Mutating a minibinder against a peptidase M15A domain protein

The target is a peptidase M15A C-terminal domain-containing protein from Actinomadura sp. WMMB 499, possibly just one domain of it. The site is a mostly helical surface that also takes in the N-terminal loop.

Target sequence: MRLEHEFVTNVLRSRDIEWRSTGNCSDREKPTCTSFSGLRWTTLEGLLRFADESGCRIVVTGGTERGHAPGPHSHYNGYKIDIAPNRCVDGEIEGYDREGVRGDGAKLYRSPQGGLYARESDHWDITYT

Starting minibinder, 63 residues: MKKFSELSEEEQDEFIRILQRIGRHAEKNKDSELLAIVSADVIVPNLEGLREIWEKVKKEEEQ

Predicted starting complex, target first:
Amino acid sequence: MRLEHEFVTNVLRSRDIEWRSTGNCSDREKPTCTSFSGLRWTTLEGLLRFADESGCRIVVTGGTERGHAPGPHSHYNGYKIDIAPNRCVDGEIEGYDREGVRGDGAKLYRSPQGGLYARESDHWDITYT
Amino acid sequence: MKKFSELSEEEQDEFIRILQRIGRHAEKNKDSELLAIVSADVIVPNLEGLREIWEKVKKEEEQ
């Protein structure tokens, strides 16, 4: 149940969801790229539901590429997506249930659908299981 | 509304496989209406409708 990069980007484009990388690339093996190769269906579904329910402009800044924390529910394993903060996105997520603070200081919020949203210095790190 | 998780494992595999093939076809032909259907099916799966679309896509790709 793993998705192809091009399929995901076609879906994102059809919904006016942007994605960006510091390296202007999509190679999953390069940490400066943004890749969706190997993304889980549930992760894509979760992102699209957030976009629809919030009505916010969404810019994805991280997918399945290397360079993220390891683990079973990692970016590389297709469980996480990063999006850029903005007033609309921040306001929507900050209305979810607070779930404390992670050990690195990131504030944690839990959506009604069970998504875990962590506020990091320059993005939201979103986990869908 | 039927969720993806409510499909059987075999139905989930079929759904993902044919949805991705339909999406590839739509992108190749710049068919924005079909891409919109593909995008909507991520949220609200319609496996029977997708099977019908897939049969049409297969015929088009034979030509």

Every structure and every effect on binding described here is a computed prediction, not a measurement.

The target offers nonpolar side chains at Met1, Phe7, Val11, Trp41 and Leu48, and polar ones at Glu4, Asn10, Arg13, Ser14, Arg15 and Arg49. The binder meets them with two helices and a loop. Mutations are always in the binder, and each variant is made from the best design so far, which I call the working design.

Predicted affinity for the Glu27→Asn plus Ser39→His variant stays about the same. Asn27 mostly loses the packing Glu27 has on target Asn10. His39, in the second helix, keeps the hydrogen bond to target Ser14 and trades those to Arg15 for packing on Val11 and Ser14. Binder Val42 and Ile43 also shed some packing. Gains and losses may cancel, and the starting sequence remains the working design.

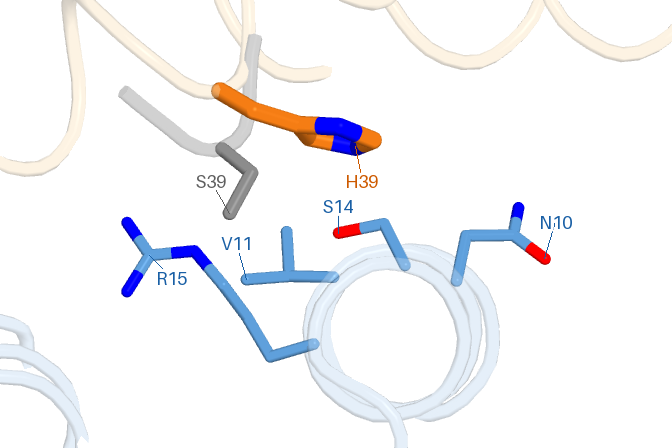
Ser39→His near target Asn10, Val11, Ser14 and Arg15, with the old side chain gray, the new one orange and target residues blue. In every panel, a dashed line is a polar contact in that particular model; the text follows the consensus of the predictions, so the two can differ.

The short version for Gln12→Asn plus Leu19→Phe: much worse predicted binding. In the working design's first helix, Gln12 rests on target Met1 and Leu19 on target Phe7 and Trp41. The variant has no reliably modelled position on the target. A phenyl ring may crowd those two aromatics, though the shortened residue 12 could also contribute.

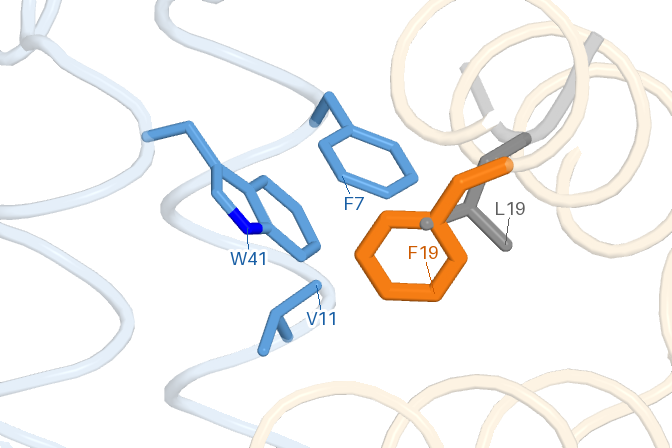
Leu19→Phe with target Phe7, Val11 and Trp41.

With Ile16→Thr, the resulting binder is predicted to be about as tight as the working design. Threonine, branched like isoleucine, keeps the packing on target Met1 and Trp41. Binder Asp13 picks up contact with target Met1, and binder Val42 a backbone hydrogen bond to target Trp41. A small polar group seems tolerable here, but the mutation is not kept.

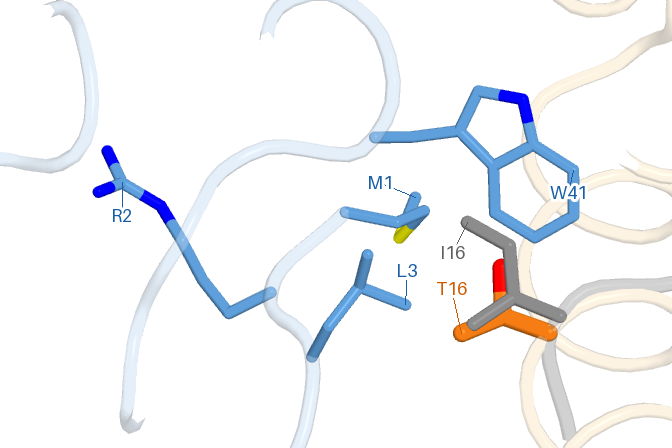
Ile16→Thr with target Met1, Arg2, Leu3 and Trp41.

It seems from the prediction that the Glu27→Tyr variant binds about as strongly as the working design. The ring still lies against target Asn10 and also reaches Arg13. Elsewhere, binder Val42 gains target Val11 while binder Phe4 loses target Met1. The extra reach brings no clear benefit, so Glu27 stays.

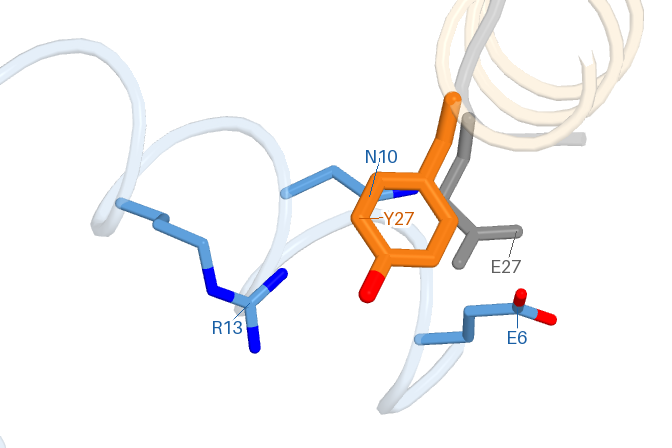
Glu27→Tyr with target Glu6, Asn10 and Arg13.

Predicted affinity for the Phe4→Trp plus Val42→Leu variant goes down. Phe4, in the binder's loop, normally covers target Met1 and Trp41, while Val42 nestles among target Trp41, Leu44, Glu45 and Leu48. Both replacements are larger, and no trustworthy complex emerges. Overfilling the space around Val42 is plausible, but I cannot separate that from the tryptophan's effect.

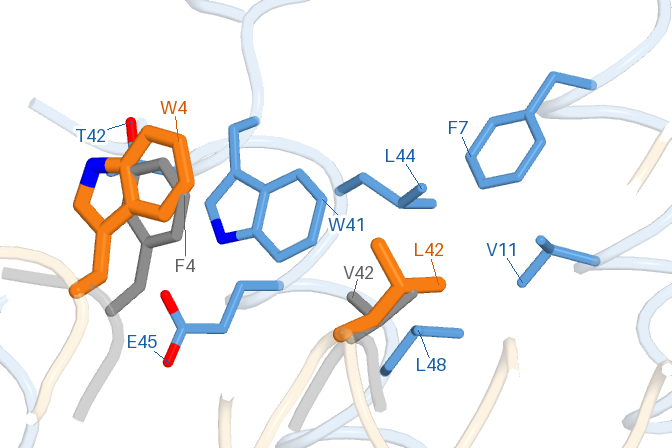
Val42→Leu and Phe4→Trp with target Phe7, Trp41, Leu44, Glu45 and Leu48.

The short version for Gln20→Leu: binding is expected to be far worse. Gln20 lies along target Leu3, Glu4 and Phe7 and hydrogen bonds to the backbone of Glu4. With leucine, the binder's placement becomes uncertain. Leucine is similar in size but its side chain cannot hydrogen bond, which suggests that the amide helps fix the first helix against the target's N-terminal loop.

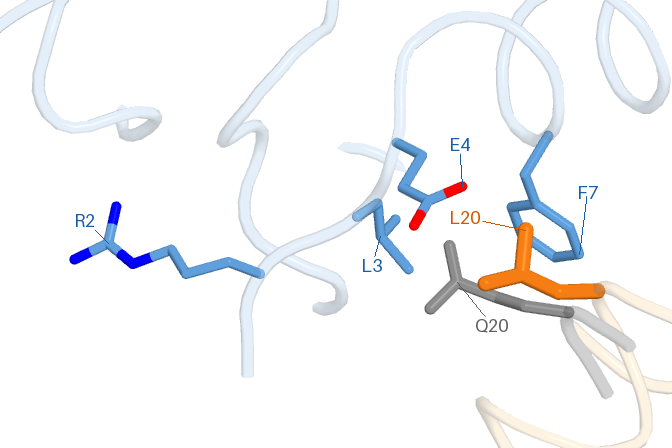
Gln20→Leu with target Arg2, Leu3, Glu4 and Phe7.

With Gln20→Arg plus Glu27→Leu, the result is a much looser predicted binder than the working design. There is no dependable structure to show what replaces the Gln20 contacts or the Glu27 packing on target Asn10. Arginine can donate hydrogen bonds, but its length and shape may not suit the target Glu4 backbone. Since position 27 has tolerated other residues, I suspect position 20.

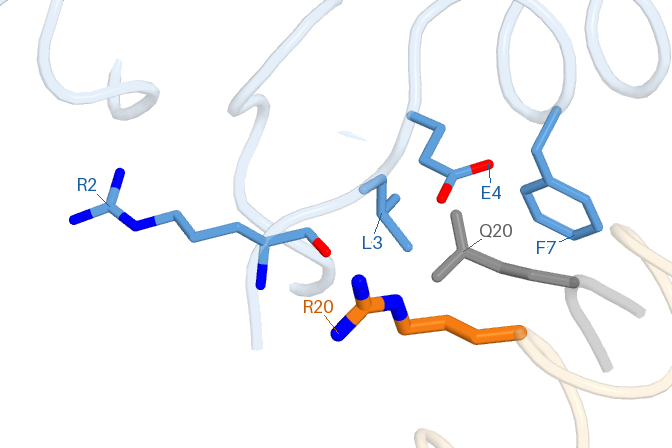
Gln20→Arg with target Arg2, Leu3, Glu4 and Phe7.

The Arg24→Val plus Ala40→Leu variant seems, as modelled, to bind about as strongly as the working design. Arg24's salt bridge to target Glu4 gives way to valine packing on target Glu6, and residue 40 only grazes target Arg15 in either form. The salt bridge therefore looks replaceable. Neither mutation is carried forward.

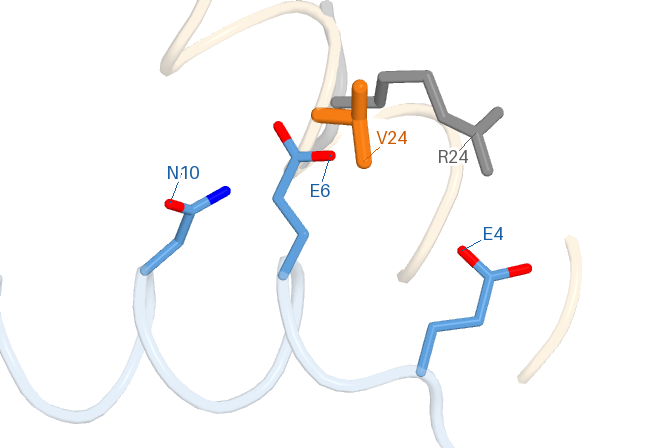
Arg24→Val with target Glu4, Glu6 and Asn10.

Predicted affinity for the Phe4→Thr plus Leu19→Tyr variant drops sharply, and its bound position is unresolved. Both original residues touch target Trp41, with Phe4 also on Met1 and Leu19 on Phe7. Threonine offers less nonpolar surface, while tyrosine adds bulk and a hydroxyl. This fits a dislike of rings at position 19, although neither ring has been tested alone.

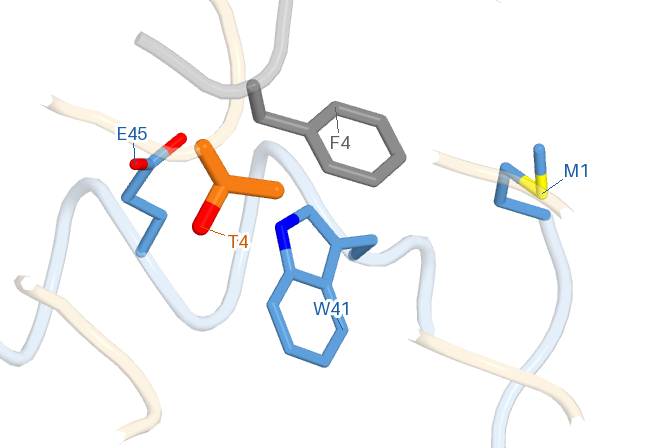
Phe4→Thr with target Met1, Trp41 and Glu45.

The short version for Leu19→Gln plus Ser39→Lys: much weaker computed binding. Glutamine would put an amide where leucine meets target Phe7 and Trp41. Lysine would replace the serine that bonds to target Ser14 and Arg15, bringing positive charge near that arginine. Either could hurt, and the modelled complex is too uncertain to tell.

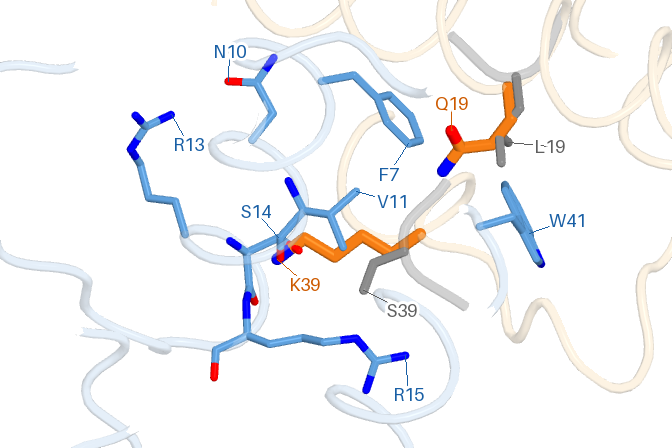
Ser39→Lys and Leu19→Gln, laid onto the earlier design's pose, with target Phe7, Ser14, Arg15 and Trp41.

With Leu35→Asp plus Ser39→Gly, the binder is predicted to be far looser than the working design, with no convincing placement. Leu35 only brushes target Asn10 and Ser14 beforehand, while glycine removes the Ser39 hydroxyl beside target Ser14 and Arg15. Both new residues are also poor helix formers, so the second helix itself may suffer.

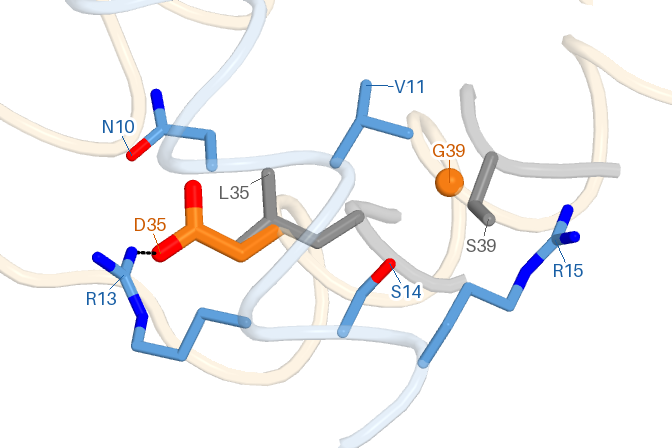
Ser39→Gly and Leu35→Asp with target Asn10, Val11, Arg13, Ser14 and Arg15.

It seems from the prediction that the Ser39→Glu variant binds much less strongly than the working design. You might expect a salt bridge to target Arg15 in place of serine's hydrogen bonds, but no reliable complex appears. Since histidine is tolerated, size alone is an unlikely explanation. The cost may come from partly burying a charge near target Val11.

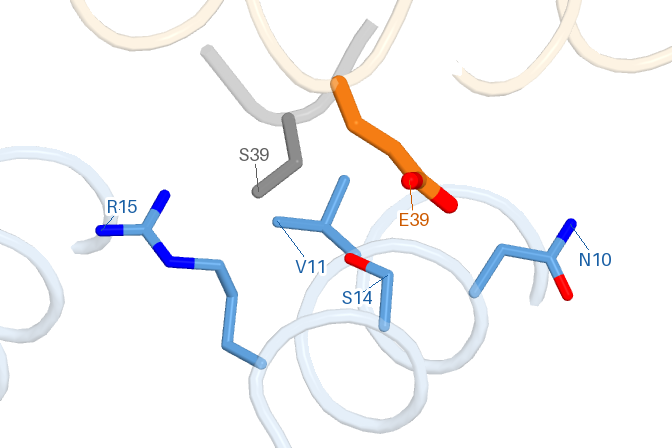
Ser39→Glu with target Asn10, Val11, Ser14 and Arg15.

Predicted affinity for the Asp41→Leu variant goes up a great deal, and it becomes the working design. Direct contacts do not explain this, because binder residue 41 hardly reaches target Trp41 before or after. Elsewhere, binder Leu35 settles onto target Asn10 and Ser14, and binder Phe4 leaves target Met1. Leucine favors a helix more than aspartate does, so it may stabilize or reseat the second helix.

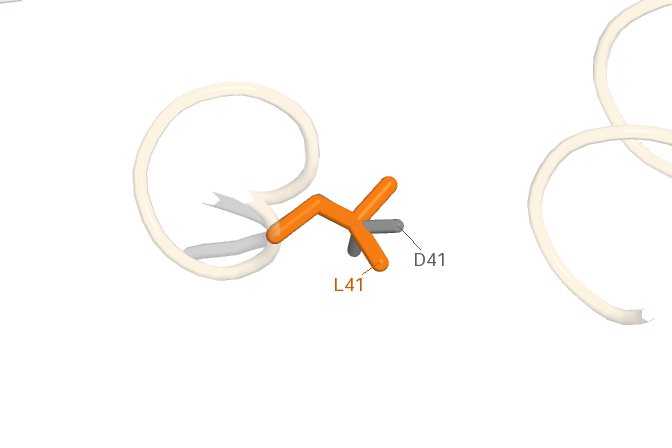
Asp41→Leu, with no target residue close enough to be drawn.

The short version for Gly23→Ser plus Ser39→Thr: better predicted binding. Gly23 scarcely meets the target, whereas Ser23 leans on target Phe7 and hydrogen bonds to Asn10. Ser39 at this stage bonds to target Arg15, while Thr39 bonds to Ser14 and packs against Val11 and Arg15. Each seems to fill a little space while offering a hydroxyl. Neither can take the credit alone, and both join Leu41 in the working design.

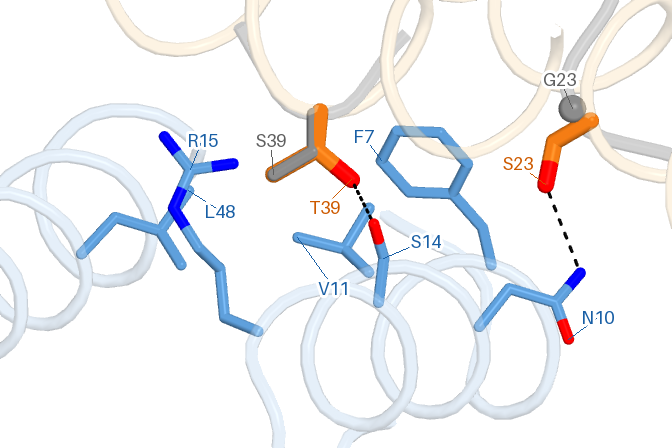
Ser39→Thr and Gly23→Ser with target Phe7, Asn10, Val11, Ser14, Arg15 and Leu48.

With Phe4→Ile, the result is a binder modelled to be about as tight as the working design. Isoleucine takes over the contact with target Trp41, and binder Val42 gains one with target Phe7. The loop apparently does not need an aromatic ring here, but the working design is unchanged.

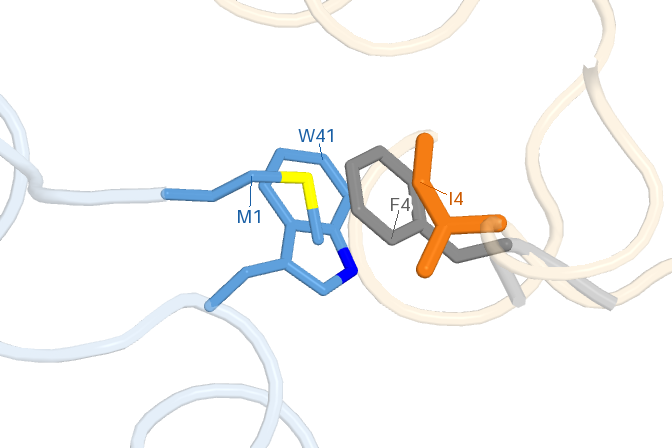
Phe4→Ile with target Met1 and Trp41.

The Phe4→Leu plus Asp13→Gln variant appears, by prediction, to bind about as strongly as the working design. Leucine sits on target Trp41 as phenylalanine does, and residue 13 remains at the fringe of target Met1. With the contacts so little altered, a tie makes sense. Neither mutation is kept.

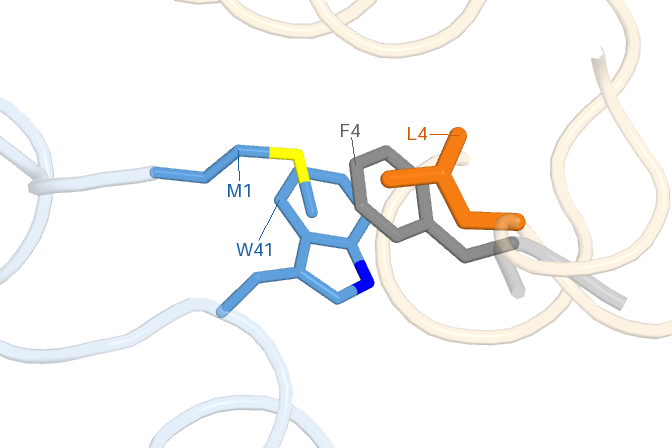
Phe4→Leu with target Met1 and Trp41.

Predicted affinity for the Glu27→Lys plus Val38→Pro variant falls steeply. In the current working design, Glu27 touches target Asn10 and forms a salt bridge with Arg13, so lysine puts like charges side by side. Pro38 retains valine's contact with target Phe7, but proline lacks the backbone NH that a helix uses for hydrogen bonding. Repulsion and helix strain could both contribute.

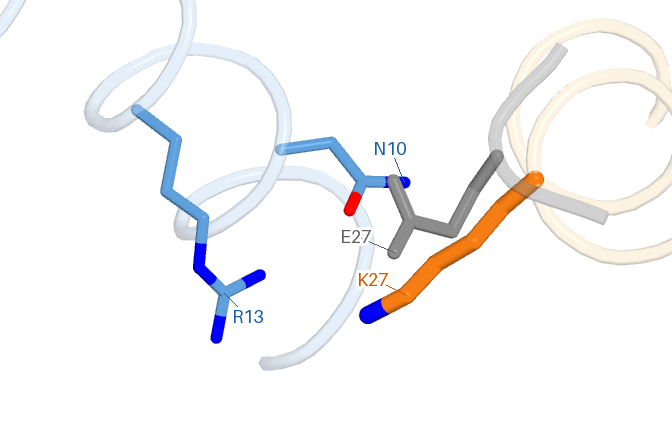
Glu27→Lys with target Asn10 and Arg13.

The short version for Ile16→Glu plus Gln20→Asp: far poorer predicted binding, with no credible bound arrangement. Glutamate puts a charge where isoleucine covers target Met1 and Trp41. Aspartate cannot donate glutamine's hydrogen bond to the target Glu4 backbone and may be repelled by that residue's side chain. Losing Gln20 could be enough by itself, so this says little about position 16.

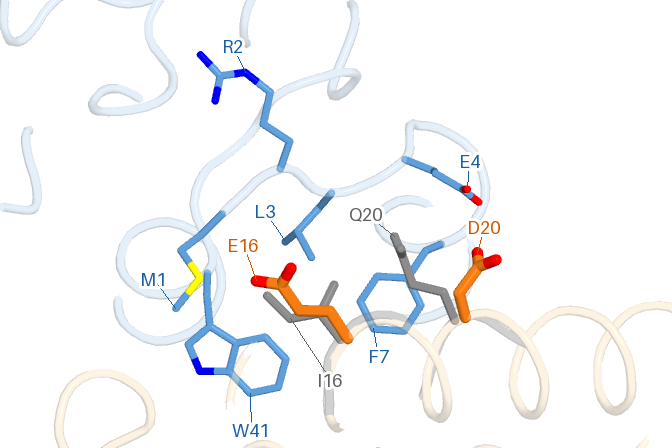
Ile16→Glu and Gln20→Asp, laid onto the earlier design's pose, with target Met1, Leu3, Glu4, Phe7 and Trp41.

With Phe4→Ile plus Glu27→Asp, the result is a tighter predicted binder than the working design, and both mutations are kept. Ile4 reaches target Met1 as well as Trp41, Asp27 preserves the packing on target Asn10 and the salt bridge to Arg13, and binder Val42 gains target Phe7. Phe4→Ile alone is neutral on this same background, which points to Asp27 or to the combination. The shorter acid may hold the salt bridge with less flexibility to give up.

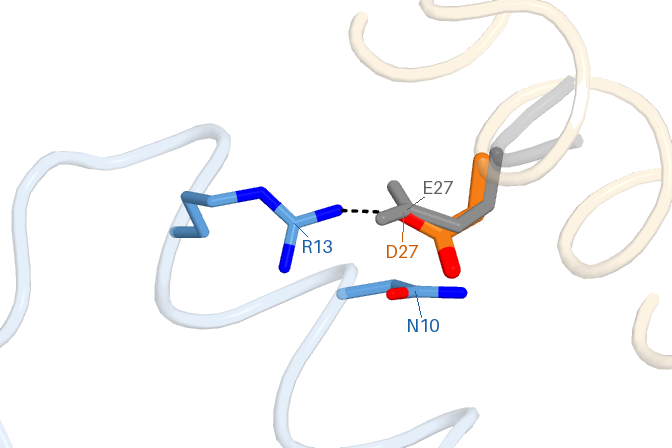
Glu27→Asp with target Asn10 and Arg13.

That variant is the best overall, carrying Phe4→Ile, Gly23→Ser, Glu27→Asp, Ser39→Thr and Asp41→Leu. It is predicted to bind far better than the start, and its interface is modelled with confidence.

Final sequence: MKKISELSEEEQDEFIRILQRISRHADKNKDSELLAIVTALVIVPNLEGLREIWEKVKKEEEQ

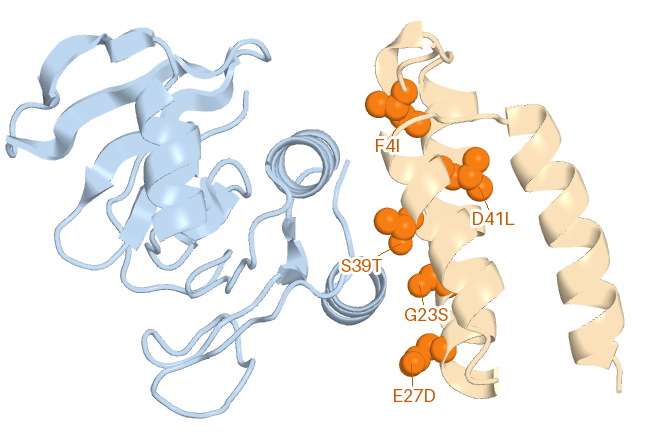
The whole final complex, with the target pale blue, the binder pale orange and side chains that differ from the start as orange spheres.

For this target, the predictions favor a nonpolar face over its Met1, Phe7, Trp41 and Leu48, supplied here by binder Ile4, Phe15, Ile16, Leu19, Val38, Val42 and Ile43. Position 4 accepts phenylalanine, leucine or isoleucine, and position 16 tolerates threonine. Leu19 and Val42 look best left alone, though that evidence comes only from paired mutations. At binder position 41, leucine is strongly preferred to aspartate despite making almost no contact.

Around that face, the predictions favor closely fitted polar residues: glutamine at 20 for the target Glu4 backbone, serine at 23 for target Asn10, threonine at 39 for target Ser14, and aspartate at 27 for target Arg13. They argue most directly against replacing Gln20 or putting glutamate at 39. With less certainty, they also disfavor rings or polar groups at 19, lysine facing the target's arginines, and glycine, proline or aspartate in the binder's second helix.